User: The target is an anti-sigma factor antagonist.

Target sequence: MHTSVEQDNGRAVVKLSGRFDFNSHREFRAAYENLLGRGDLKEFVVDLGGVDYLDSSALGMLLLLRDKVALENKAVSLANCQGNVRQVLDIANFGKLFKIS

Starting binder: MRPSAARAIIRLAERYIKILEAIAKEKEGEEMKHYSIKVVILAFENIIEDLKKHGRVLRANIRLLEPLLRNPPLSDPRVQFIIQDIYDAVKAN

Co-folded model of the target and the binder:
């Protein structure tokens, strides 16, 4: 998995590409950990448009990020969720936990 | 499935969620294991919702369990047994 981070107007966008599975956990954490605790950031977006595979470990990593960001009274949304990724998120009822677009 | 089977699976899944919550608390210091258990709890909650709303478990929620059985990020035998037991109960009905 490859990650990149864009920041725009108080919004951090973590873009993911490839397989989002257990082997991705170090790369995913590395992408967002320096964004925690920043007073100039108001919200987080995980862009899943480049993700071609997402499993239950990825669901757990998203929940972990959501809880860490919630400690700062901020929210995480999921963007560009299509195909198999969207199906997995819908099955898991992640729309109750995240804004999904 | 028969309404009595659906009610039995609901009660079993509710009991297992309580056990899973206790195991998740044991794993609070191991973030990946802790959140892996939370995903199992979420899957079981979705199964309960299907049974209450539709009288059966939708194929989509069965598909959520299968990766947890095949590639468990959880090596804890209690969690593995719990996932297998619910999967078997759903498949038998």
């Amino acid at each position: 998995m490859h990650t990149s981070v864009e920041q725009d107007n108080g919004r951090a966008v973590v873009k993911l590409s490839g397989r989002f599975d257990f082997n991705s956990h170090r790369e995913f954490r590395a992408a967002y950990e320096n964004l925690l605790g920043r007073g100039d950031l108001k919200e987080f977006v995980v862009d899943l448009g480049g993700v071609d595979y997402l499993d239950s470990s990825a669901l757990g990593m998203l929940l972990l990020l959501r809880d860490k960001v919630a400690l700062e009274n901020k929210a995480v949304s999921l963007a560009n969720c299509q195909g198999n990724v969207r199906q997995v998120l819908d099955i898991a009822n992640f729309g109750k936990l995240f804004k999904i677009s | 499935m028969r309404p009595s089977a659906a009610r039995a699976i609901i009660r079993l899944a509710e009991r297992y969620i309580k056990i899973l919550e206790a195991i998740a608390k044991e794993k609070e210091g191991e973030e990946m294991k802790h959140y892996s258990i939370k995903v199992v709890i979420l899957a079981f909650e979705n199964i309960i919702e299907d049974l209450k709303k539709h009288g059966r478990v939708l194929r989509a929620n069965i598909r959520l369990l299968e990766p947890l059985l095949r590639n468990p990020p959880l090596s804890d035998p209690r969690v593995q047994f719990i996932i297998q037991d619910i999967y078997d109960a759903v498949k038998a009905n």

Expert: All structures and outcomes here are computed predictions, plausible but unverified by measurement.

User: How would you characterise the binding outcome of Y35V?

Expert: Predicted binding is impaired, so the starting binder remains the current lead. Y35, on the binder's second helix, lies against target G60, L63, L64 and D67 and hydrogen-bonds to D67. Valine reaches only G60 and L64, and is probably too short to cover this patch.

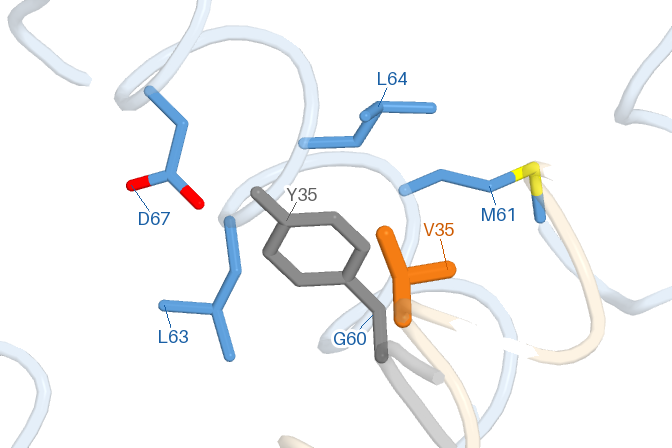
Y35V beside target G60, L63, L64 and D67, with the old side chain gray, the new one orange and target residues blue. Dashes in these pictures mark polar contacts in a single prediction; the discussion ignores those that don't recur across predictions.

User: Should Y35M with L68T go into the affinity-maturation round?

Expert: No; the pair is predicted to undermine binding severely. It replaces both the tyrosine that bonds to target D67 and a third-helix leucine that rests on target S56. The mutant cannot be placed reliably on the target, so contacts cannot tell us which mutation is responsible.

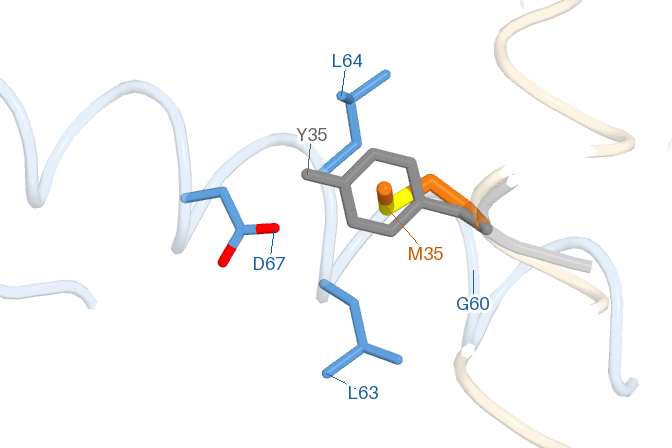
Y35M beside target G60, L63, L64 and D67.

User: How does P73Y compare with the current lead?

Expert: It is expected to outperform it by a wide margin and becomes the current lead. In a binder loop, P73 only grazes target S57, whereas tyrosine packs against both F22 and S57. Binder N71 gains a hydrogen bond to target S56, and binder P72 meets F22 as binder M32 leaves it. An aromatic ring against F22, perhaps helped by a more adaptable loop, likely explains the gain.

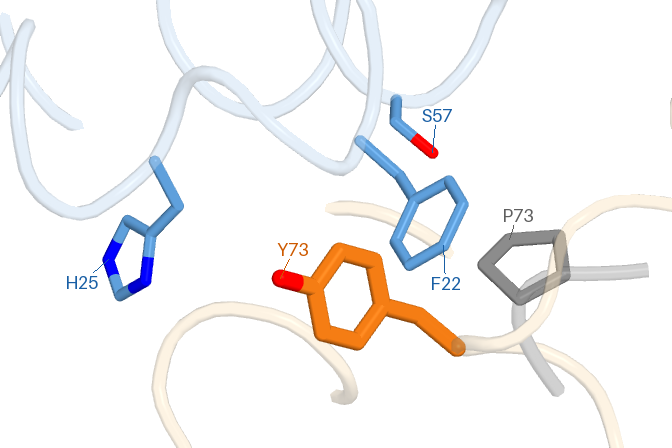
P73Y beside target F22, H25 and S57.

User: What does E31Y do to binding?

Expert: Modelled binding is greatly impaired, and the mutation is dropped. E31, on the binder's second helix, forms salt bridges with target R29 and K68 and touches target L64. Tyrosine keeps only the leucine contact, suggesting that a neutral ring cannot replace a negative charge between two basic residues.

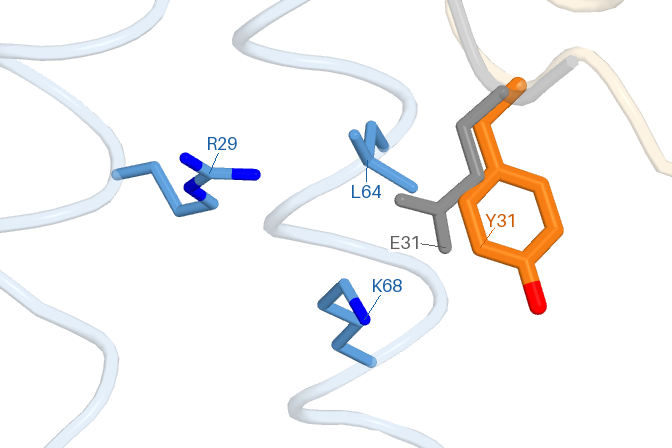
E31Y beside target R29, L64 and K68.

User: Is M32R one to take forward?

Expert: No; it sharply weakens predicted binding. This second-helix methionine nestles against target H25 and M61, and arginine retains only H25. Binder K38 gains a salt bridge to target D67, and binder Y73 a hydrogen bond to the target F22 backbone, but these apparently cannot offset placing a charge at a largely nonpolar spot.

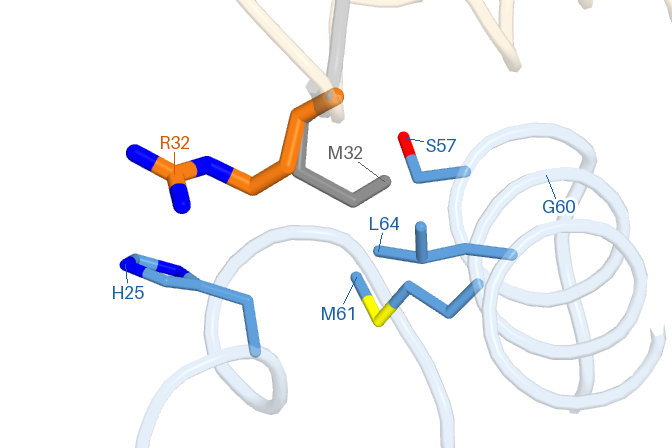
M32R beside target H25, G60, M61 and L64.

User: Evaluate L64E with Y73F against the current lead.

Expert: The mutant is predicted to roughly match it, so neither mutation is kept. On the binder's third helix, L64 touches target I91 and A92, while glutamate touches only I91. In the loop, phenylalanine keeps target F22 and S57 and adds H25. Both mutations may be neutral, or a loss and a gain may cancel.

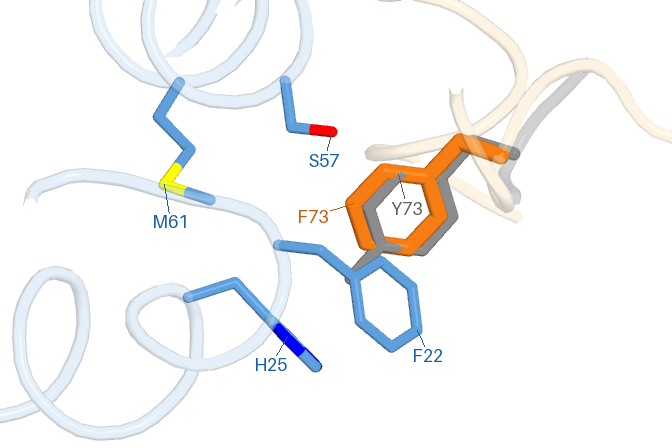
Y73F beside target F22, H25, S57 and M61.

User: What is the binding outcome of L42G with Q80R?

Expert: Computed binding is impaired, and the current lead stands. L42, on the binder's second helix, brushes target F94 and L97, while glycine makes no lasting contact. Neither residue at position 80, on the fourth helix, engages the target steadily. Glycine may loosen the helix and remove hydrophobic cover, though its effect is not isolated.

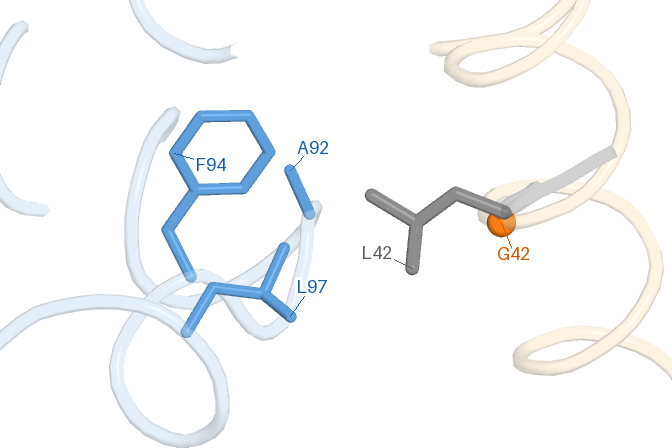
L42G beside target A92, F94 and L97.

User: Do V39L and L64R together belong in affinity maturation?

Expert: No; they are expected to weaken binding. At second-helix position 39, leucine keeps valine's contact with target L59 and adds G60, L63 and F94. Arginine at binder position 64 keeps target I91 and A92 and hydrogen-bonds to the I91 backbone, while binder A60 loses I91. The mostly richer contacts do not explain the decline, although crowding is possible.

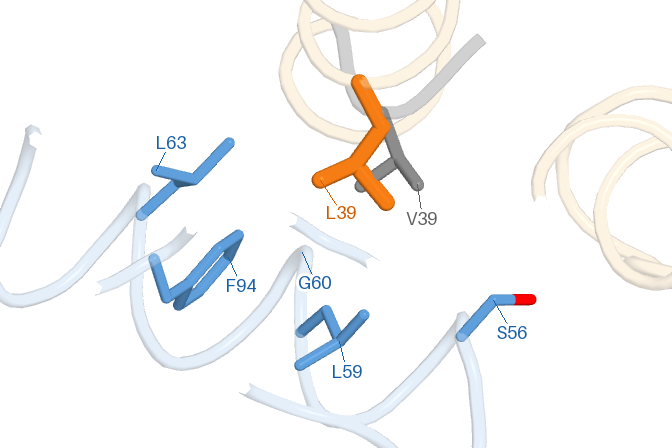
V39L beside target L59, G60, L63 and F94.

User: How does E31F measure up to the current lead?

Expert: It is predicted to underperform and is set aside. Phenylalanine still meets target L64, but the salt bridges to target R29 and K68 vanish, as does binder N46's hydrogen bond to target N93. As with tyrosine, the missing charge is the likely cause.

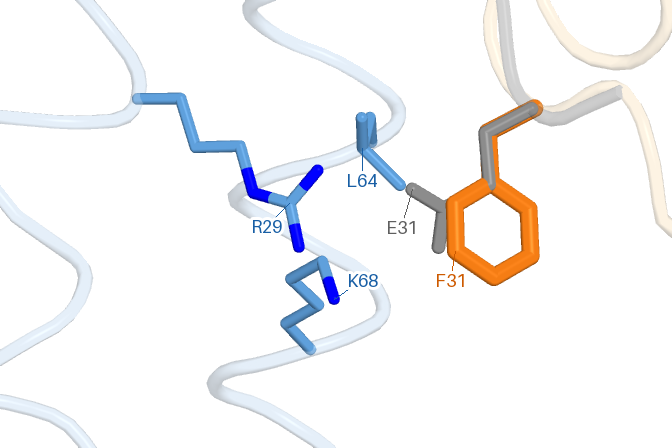
E31F beside target R29, L64 and K68.

User: Characterise the effect of Y35I.

Expert: Predicted binding is impaired, so tyrosine stays. Isoleucine covers target G60, L63 and L64 but loses the packing and hydrogen bond with D67. Binder K38 picks up a salt bridge to D67, which seems insufficient compensation in this mutant.

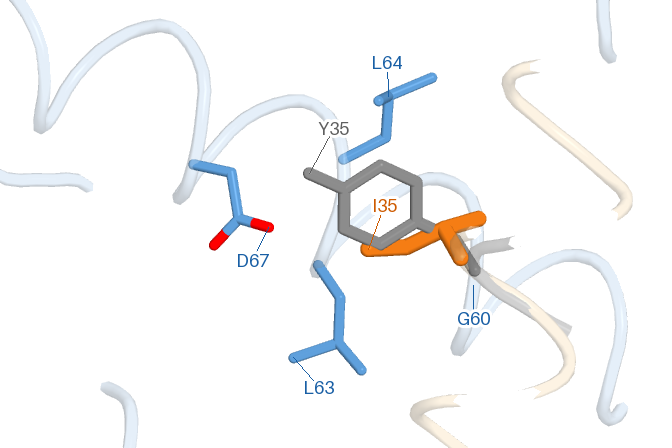
Y35I beside target G60, L63, L64 and D67.

User: Should K38M with L42P be carried forward?

Expert: No; modelled binding falls steeply. Both second-helix positions make only glancing contacts: 38 goes from target L63 and D67 to L63 alone, and 42 from target F94 and L97 to A92. Elsewhere, binder N46, E49 and L64 lose their links to target N93, K96 and A92, respectively. Proline distorting the helix would fit such scattered losses, but K38M may contribute.

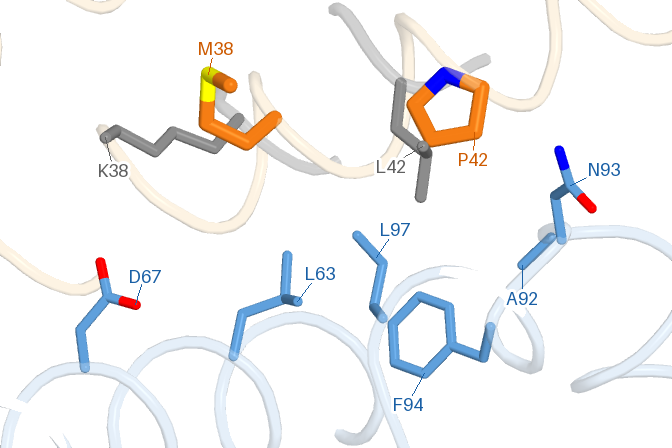
L42P and K38M beside target L63, D67, A92, F94 and L97.

User: How does P67S fare against the current lead?

Expert: It is predicted to outperform it and takes over as the current lead. P67, on the binder's third helix, hardly reaches target S56. Serine hydrogen-bonds to S56 through both backbone and side chain, probably because it supplies the amide hydrogen and hydroxyl that proline lacks. Binder L68 also settles against S56, while binder L64 loses target A92.

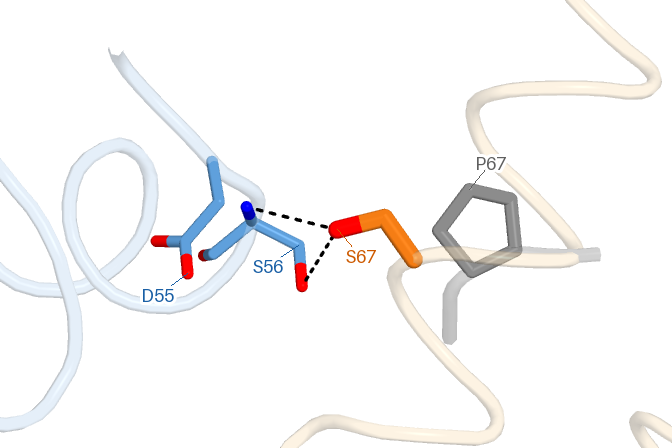
P67S beside target D55 and S56.

User: What happens to binding with M32S and N71S?

Expert: It is greatly impaired in the predictions, and both mutations are discarded. Binder position 32 trades packing against target H25, G60 and M61 for a hydrogen bond to H25. In the binder loop, N71 hydrogen-bonds to target S56 and S57, which serine only skims. Binder S67 also loses its backbone's bond to S56. Serine looks too short at both sites, but their shares cannot be separated.

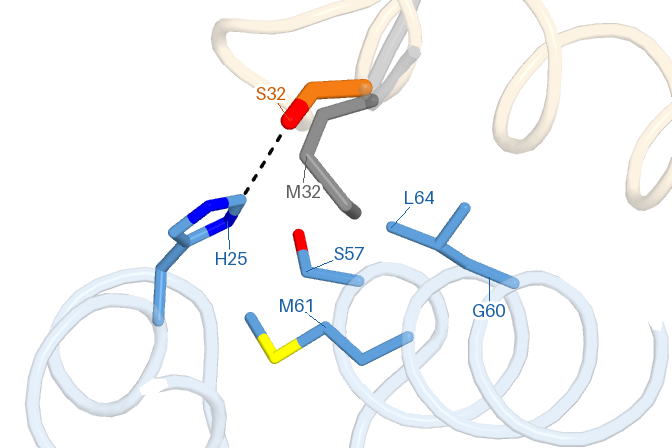
M32S beside target H25, G60 and M61.

User: With S67 in place, should Y35I enter affinity maturation?

Expert: It is optional; predicted binding is about the same, and the current lead keeps tyrosine. Isoleucine again holds target G60, L63 and L64 and gives up D67, while binder M32 loses G60. The contacts do not explain why it is tolerated here, but the value of the D67 bond appears to depend on the rest of the binder.

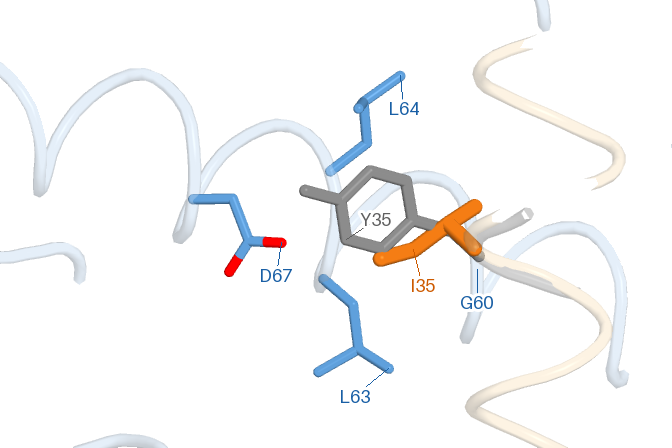
Y35I beside target G60, L63, L64 and D67.

User: Evaluate L42K relative to the current lead.

Expert: It is expected to underperform, so leucine stays. Binder L42 lightly touches target L63, F94 and L97, whereas lysine lies against target N93 instead. A charged side chain probably suits that hydrophobic patch poorly.

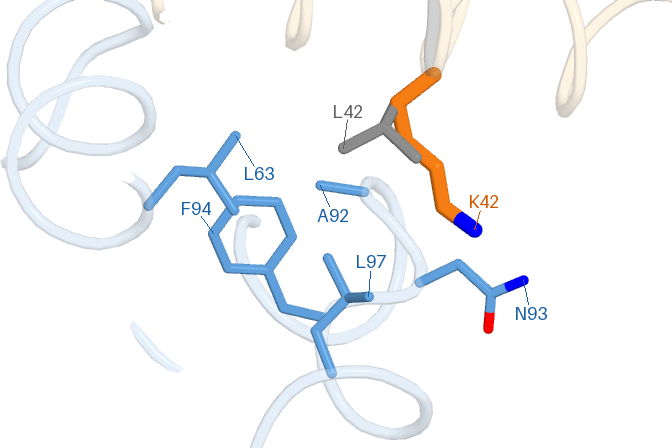
L42K beside target L63, N93, F94 and L97.

User: How would you characterise N46T with Y73W?

Expert: Predicted binding is improved, making this mutant the current lead. On the binder's second helix, threonine keeps the hydrogen bond to the target I91 backbone and exchanges the bond to target N93 for packing against I91. Tryptophan keeps target F22 and S57, packs against H25 in place of tyrosine's hydrogen bond, and reaches M61. Binder M32, L42 and A60 gain packing with target L64, F94 and Q87, respectively, while binder N71 loses its packing with S57. Broader nonpolar contact may explain the gain, but neither mutation can be credited alone.

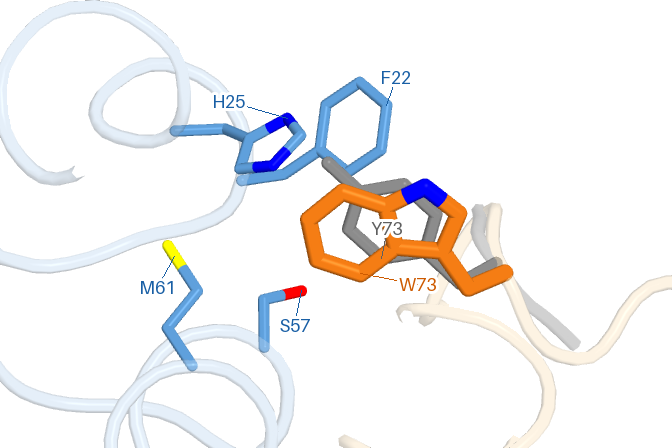
Y73W beside target F22, H25, S57 and M61.

User: Which design is best overall, and what does this target want from a binder?

Expert: The best carries N46T, P67S and P73W relative to the start. It is predicted to bind far better, with a confidently modelled interface.

Final binder: MRPSAARAIIRLAERYIKILEAIAKEKEGEEMKHYSIKVVILAFETIIEDLKKHGRVLRANIRLLESLLRNPWLSDPRVQFIIQDIYDAVKAN

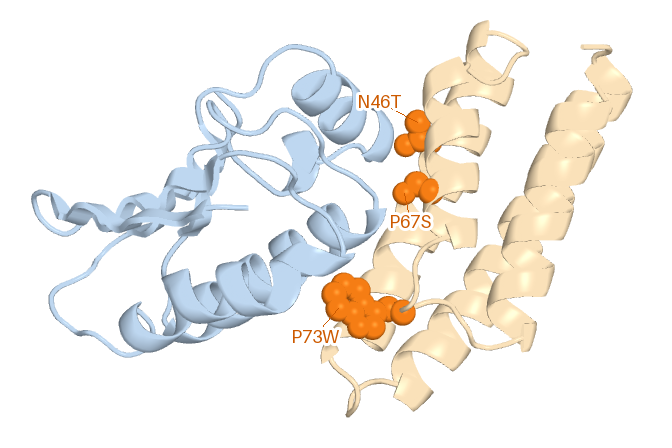
The final complex, with the target pale blue, the binder pale orange and side chains that differ from the start as orange spheres.

On the binder's second helix, the predictions favor a negative charge at 31 between target R29 and K68, and methionine at 32 against target H25 and M61. Tyrosine is the most dependable choice at 35, spanning target G60, L63, L64 and D67. Binder V39 and L42 provide nonpolar cover for target L59, F94 and L97, while binder T46, A60 and L64 gather around target I91.

Further along, they favor serine at binder 67 to hydrogen-bond with target S56, supported by binder N71, and an aromatic ring at 73 against target F22. They disfavor aromatic residues at 31, positive charges at 32 or 42, and valine at 35. Glycine or proline at 42 and serine at 32 or 71 also look risky, although that evidence comes only from paired mutations.